# Shaping a minibinder against ADP-ribosylation factor-like protein 2-binding protein

A lone phenylalanine, carried on a loop, stood out in a site otherwise rich in acidic and aliphatic side chains. The site belonged to ADP-ribosylation factor-like protein 2-binding protein from Polyphaga, and the binder was a minibinder of 65 residues in three helices.

Target sequence, possibly one domain of the protein: MCKNQSVINCDIVIGYIEEIIMDTTFVEILTSFMEKYWKHFDSDEENKLIYSDIFYSYQETIEKYIEKKLMEKIDNFSMKNFEEELIERRTELDGEIFEILATFSDFLEFKEMFLDYKRMKEGSSIDFSEDLLVKKCAPDTVQ

Starting binder: QSPRVQRFEKFLKSLYQAYKSGSSSAPVAIFFAARFFKRFLRRADPEEKEEIRKLFLSFLRALLR

All structures and mutation effects described here came from computation, not from experiment.

In the starting model, that phenylalanine, target F128, met binder helices 2 and 3. Helix 2 supplied most of the interface, while helix 1 reached target M22 and E96. Each step made one mutation in the running best and was judged against it.

## 1. R7E

The R7E variant was predicted to bind the target worse and was dropped. Binder R7, in helix 1, had formed a salt bridge with target E96. With glutamate there, the binder could not be placed reliably, so no new contacts could be read. Reversing the charge probably turned attraction into repulsion beside an acidic surface.

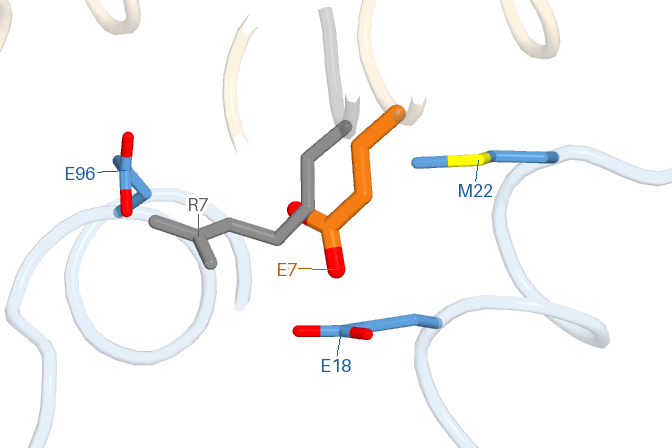
R7E is shown with the old side chain in gray, the new one in orange, and target E18, M22 and E96 in blue. The close-ups each come from a single predicted structure, whose polar contacts are dashed; the text goes by what most predictions agree on, which may be fewer bonds.

## 2. A34P

With A34P, the binder was predicted to hold the target far less firmly, so alanine stayed. Binder A34 had rested against target F128, and the proline variant gave no trustworthy arrangement of the complex. Proline lacks the amide hydrogen needed for helical hydrogen bonding, so it probably distorted helix 2, the main binding helix.

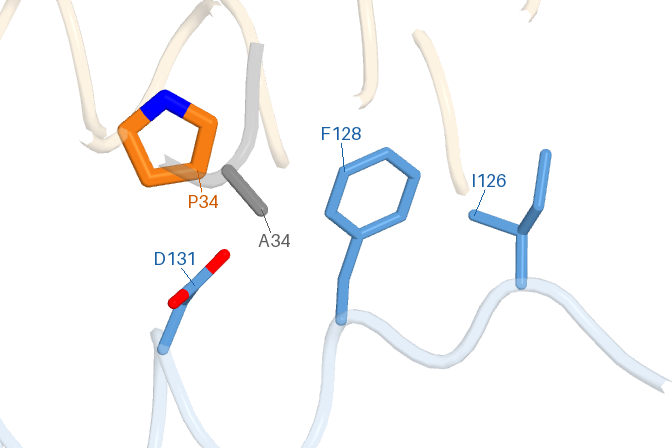
A34P is shown with target I126, F128 and D131.

## 3. E50S

The binder was next modified through E50S, and its computed affinity held about steady. Neither glutamate nor serine at this helix 3 position kept up a contact with the target, which may explain why removing a negative charge mattered so little. The starting design remained the running best.

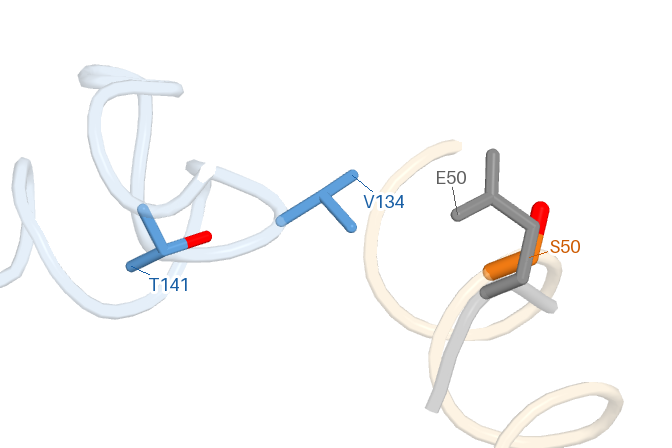
E50S is shown with target V134 and T141.

## 4. V28A

V28A was expected to strengthen the complex, and this variant became the running best. Binder V28, in helix 2, had leaned on target T31. Alanine kept that contact, also met target E35 and Y117, and made a backbone hydrogen bond to Y117.

Elsewhere, binder F11 gained packing with target V27, binder S14 with target T24, and binder F32 with target T31, while binder A34 left target F128. When a smaller side chain reaches more neighbours, a reasonable inference is that the larger one held the surfaces apart. Alanine also suits a helix better than the beta-branched valine does.

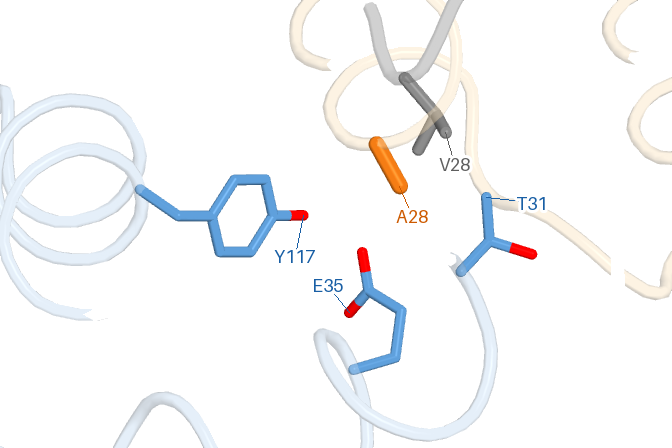
V28A is shown with target T31, E35 and Y117.

## 5. F31W

The F31W variant was modelled as a weaker binder and was set aside. Binder F31, in helix 2, had nestled among target M113, D116, Y117 and M120. Tryptophan kept these, reached target M34 and I126, and hydrogen-bonded to D116.

Other contacts appeared too, including a salt bridge from binder R35 to target E112, but binder F32 lost target M34 and binder R4 lost its packing with target E96. The contacts did not clearly explain the decline, though the larger ring may have crowded its neighbour F32.

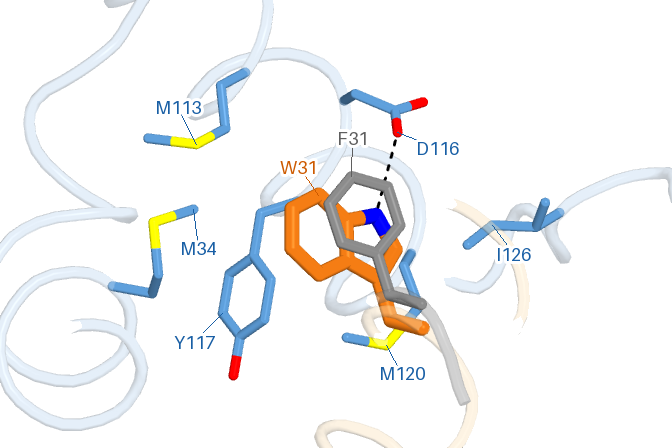
F31W is shown with target M34, M113, D116, Y117, M120 and I126.

## 6. R42W

With R42W, the binder's predicted hold on the target was far weaker, and arginine was retained. Binder R42, in helix 2, had made a salt bridge with target E99, which tryptophan only grazed. Binder R39 picked up a bridge to E99, evidently without making up the loss. A bulky neutral ring seemed a poor partner for this carboxylate.

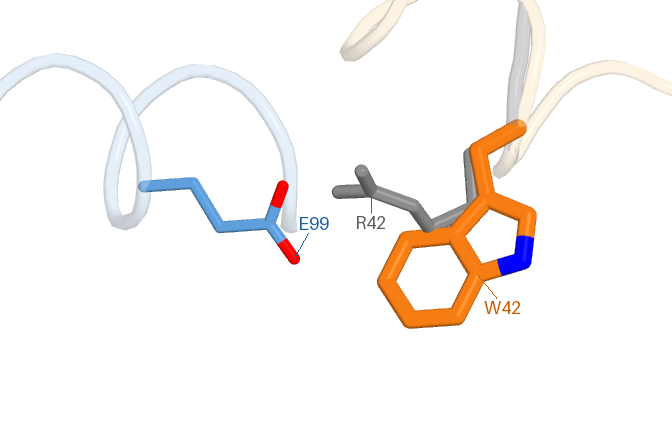
R42W is shown with target E99, the old binder being overlaid on the new pose.

## 7. R43N

When R43N was introduced, computed affinity stayed about level, and the running best was unchanged. Binder R43, in helix 2, had formed salt bridges with target D94 and E99 and lain against G95 and E96. Asparagine kept only the G95 contact, while binder R7 regained a bridge to target E96. Either the bridges from position 43 contributed little overall, or R7 compensated.

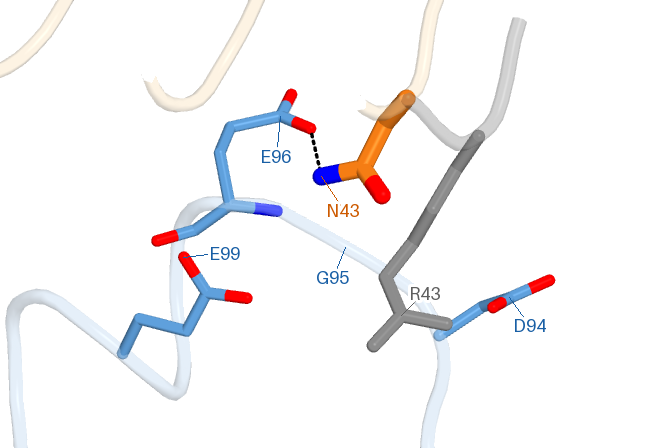
R43N is shown with target D94, G95, E96 and E99.

## 8. S23A

S23A was expected to weaken the complex and was not kept. Binder S23, in the loop between helices 1 and 2, had both touched and hydrogen-bonded to target E28. Alanine preserved the touch but had no hydroxyl to donate the bond, the likeliest cause of the decline. Binder S14 also lost packing with target T24, as did binder F40 with target M22, and new salt bridges from binder R7 and R39 did not rescue the variant.

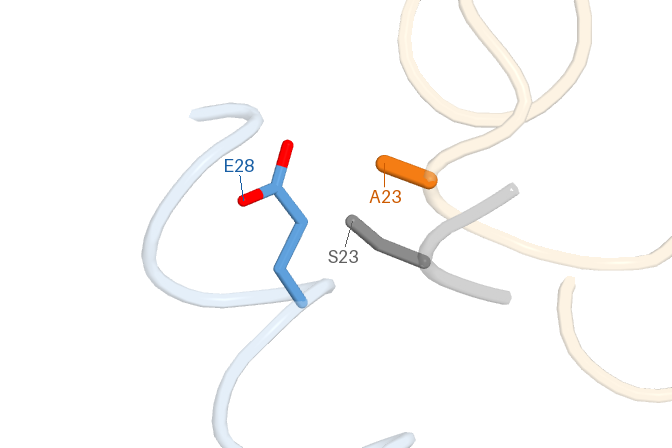
S23A is shown with target E28.

## 9. R35V

The R35V variant was predicted to bind far worse and was discarded. Binder R35, in helix 2, had lain against target M113 and paired its charge with target D116. The valine variant had no dependable docking. Short, neutral and less suited to a helix, valine probably replaced neither arginine's reach nor its charge, although these effects could not be separated.

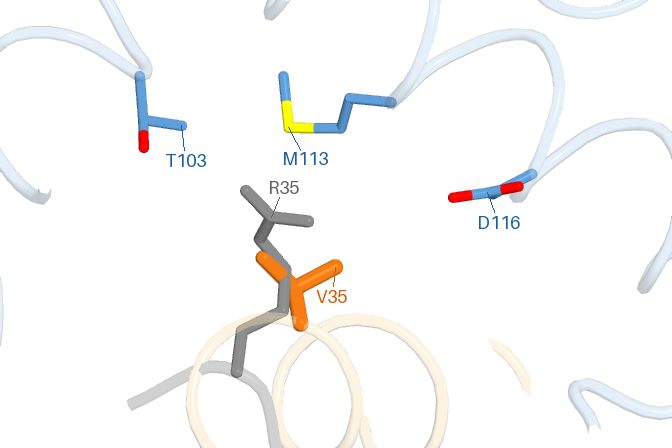
R35V is shown with target T103, M113 and D116.

## 10. K10R

With K10R, the binder was modelled as holding the target about as firmly, so lysine stayed. Both side chains at this helix 1 position rested on target M22. Each offers a hydrocarbon stem and a positive tip, which presumably made them interchangeable here.

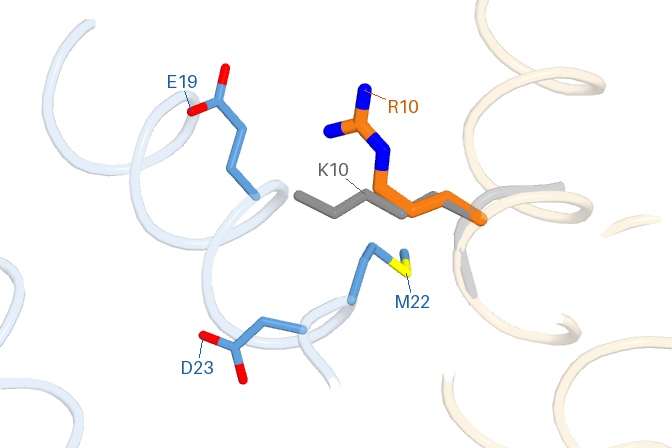
K10R is shown with target E19, M22 and D23.

## 11. F11E

The binder was then modified through F11E, and its predicted affinity fell sharply. Binder F11, in helix 1, had covered target M22 and V27, whereas the glutamate variant could not be positioned with confidence. Putting a charge against this nonpolar patch, on an already acidic target, was probably costly. Phenylalanine was retained.

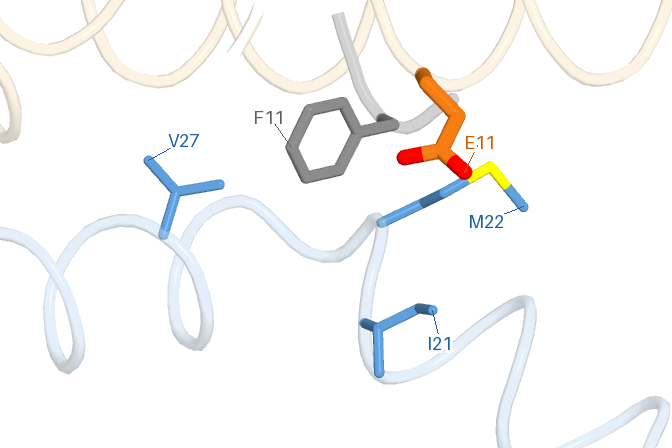
F11E is shown with target I21, M22 and V27.

## 12. R43Y

R43Y was expected to strengthen the complex, and it joined V28A in the running best. Tyrosine gave up arginine's salt bridges to target D94 and E99, but lay across G95, E96 and E99 and hydrogen-bonded to E99. Binder R7 took up a bridge to target D94, and binder R39 settled against target E96.

Since asparagine had made no clear difference, removing arginine was unlikely to be the whole explanation. A broad ring with a polar tip seemed to fit this surface better than either.

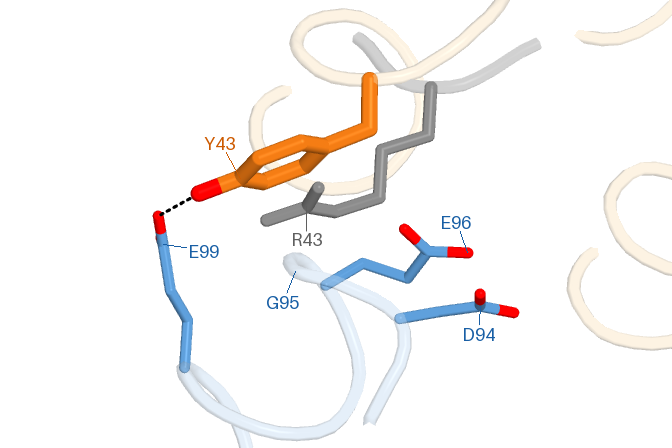
R43Y is shown with target D94, G95, E96 and E99.

## 13. S21R

The S21R variant was predicted to bind better, and the mutation was carried forward with V28A/R43Y. Binder S21, in helix 1, had scarcely reached target E28, whereas arginine formed a salt bridge with it. The added length and positive charge probably accounted for the gain, as no other contact changes accompanied it.

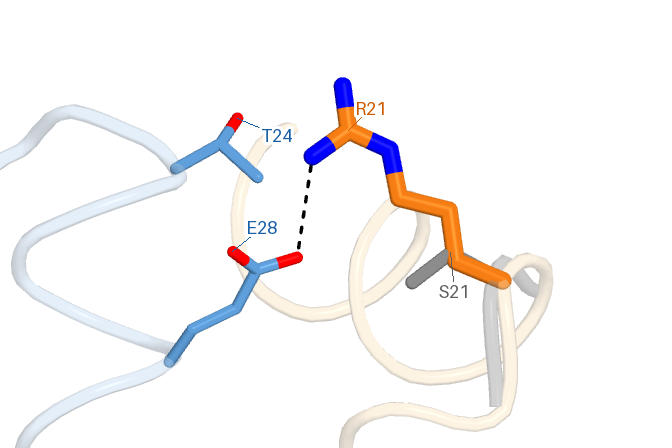
S21R is shown with target T24 and E28.

## 14. Y43R

With Y43R, the binder was predicted to hold the target less firmly, so tyrosine stayed. Arginine recovered its bridges to target D94 and E99 but lost tyrosine's packing and hydrogen bond at E99. Binder R7 let go of target M22 and D94, and binder K10 lost a hydrogen bond to the backbone of target E19. The reversal supported the preference for tyrosine, now with binder R21 present.

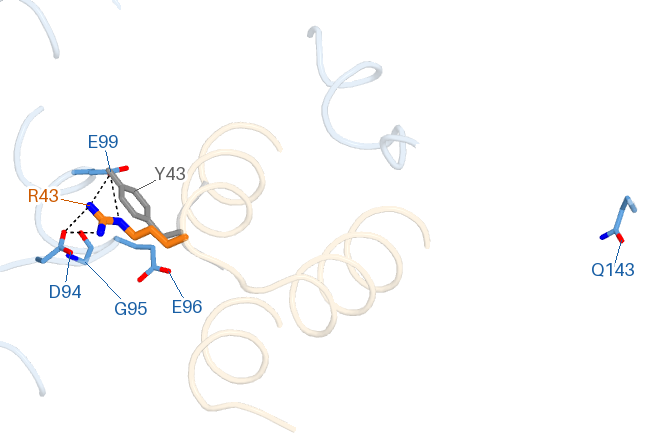
Y43R is shown with target D94, G95, E96, E99 and Q143.

## 15. P27A

After P27A, computed affinity was about the same, and the mutation was not adopted. Binder P27, early in helix 2, had only brushed target Y117, M120 and K121, while alanine sat against Y117. Proline is often tolerated in a helix's first turn, which may explain the contrast with position 34.

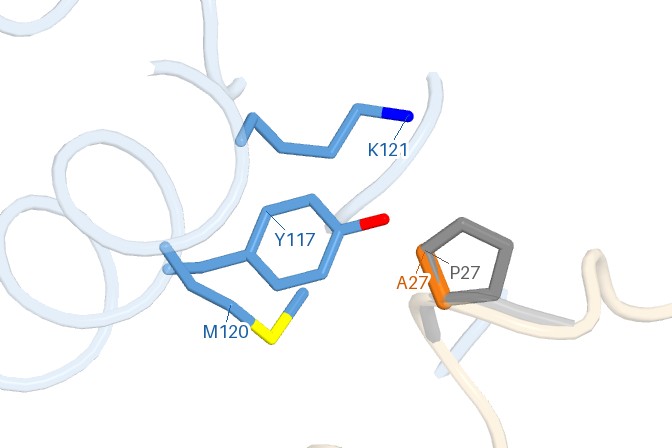
P27A is shown with target Y117, M120 and K121.

## 16. F11H

F11H was expected to weaken the complex greatly and was rejected. Histidine kept phenylalanine's contact with target M22 but lost V27. Nearby, binder R7 lost packing with target E18 and M22, and binder K10 lost its bond to the backbone of target E19. Together with F11E, this suggested that the position needed a large nonpolar side chain, for which a smaller, polar ring could not substitute.

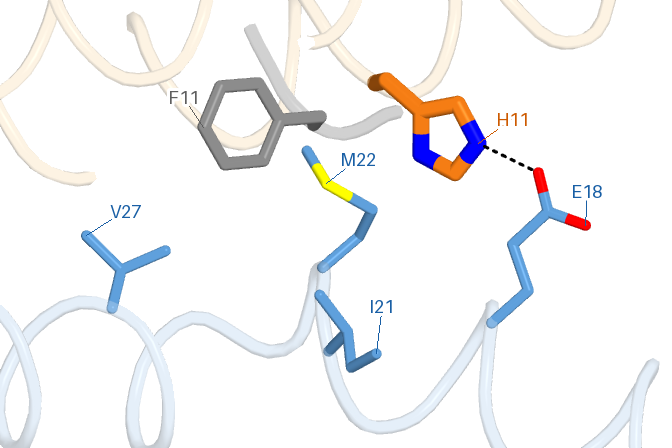
F11H is shown with target E18, I21, M22 and V27.

## 17. R42K

The R42K variant showed no clear gain or loss in predicted binding, and arginine stayed. Lysine preserved the salt bridge to target E99, although binder K10 lost its bond to the backbone of target E19 and its contact with target D23. Set beside R42W, this suggested that a flexible, positive side chain mattered more than arginine itself.

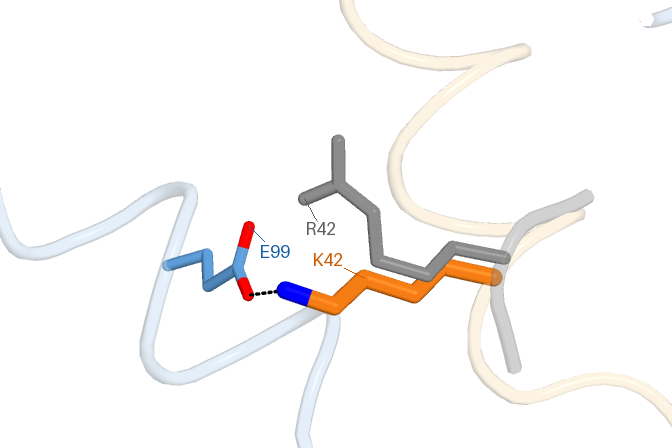
R42K is shown with target E99.

## The final design

The overall best was S21R/V28A/R43Y, which was predicted to bind far better than the starting design and had a confidently modelled interface.

Final binder: QSPRVQRFEKFLKSLYQAYKRGSSSAPAAIFFAARFFKRFLRYADPEEKEEIRKLFLSFLRALLR

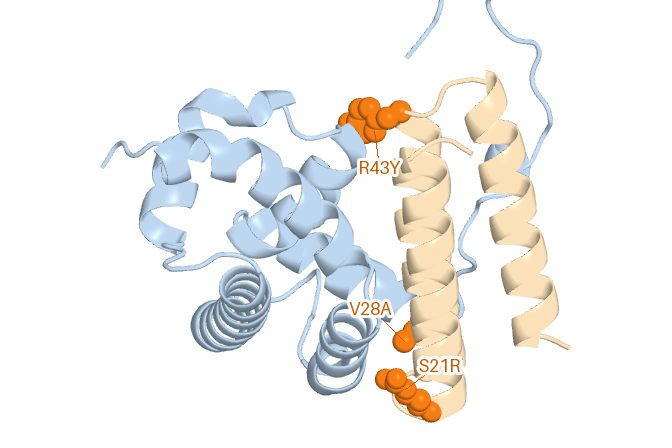
The whole final complex is shown with the target in pale blue, the binder in pale orange, and the side chains of S21R/V28A/R43Y as orange spheres.

## What this target wanted from a binder

The predictions favored closely fitted nonpolar packing. Binder F11 covered target M22 and V27, and binder F31 suited the surface around target M113, Y117 and M120 better than tryptophan did. At binder position 28, a small alanine was preferred against target T31 and Y117. Binder F32 and F36 lay against target L30, and helix 3 met target F128 and L132, but those binder residues were not varied.

Around this packing, the predictions favored partners for the target's acids: binder R21 and the hydroxyl of S23 for target E28, arginine or lysine at binder position 42 for target E99, and tyrosine at binder position 43 across target G95, E96 and E99. They also favored keeping binder R7, whose acidic partners varied, and binder R35, which finally retained its packing with target M113 but not its bridge to D116. Binder positions 10, 27 and 50 tolerated the substitutions tried.

The changes to avoid in the binder, by these predictions, were an acid at 7, polar residues at 11, loss of the hydroxyl at 23, tryptophan at 31 or 42, proline at 34 and valine at 35. Extra contacts or salt bridges did not by themselves ensure better predicted binding.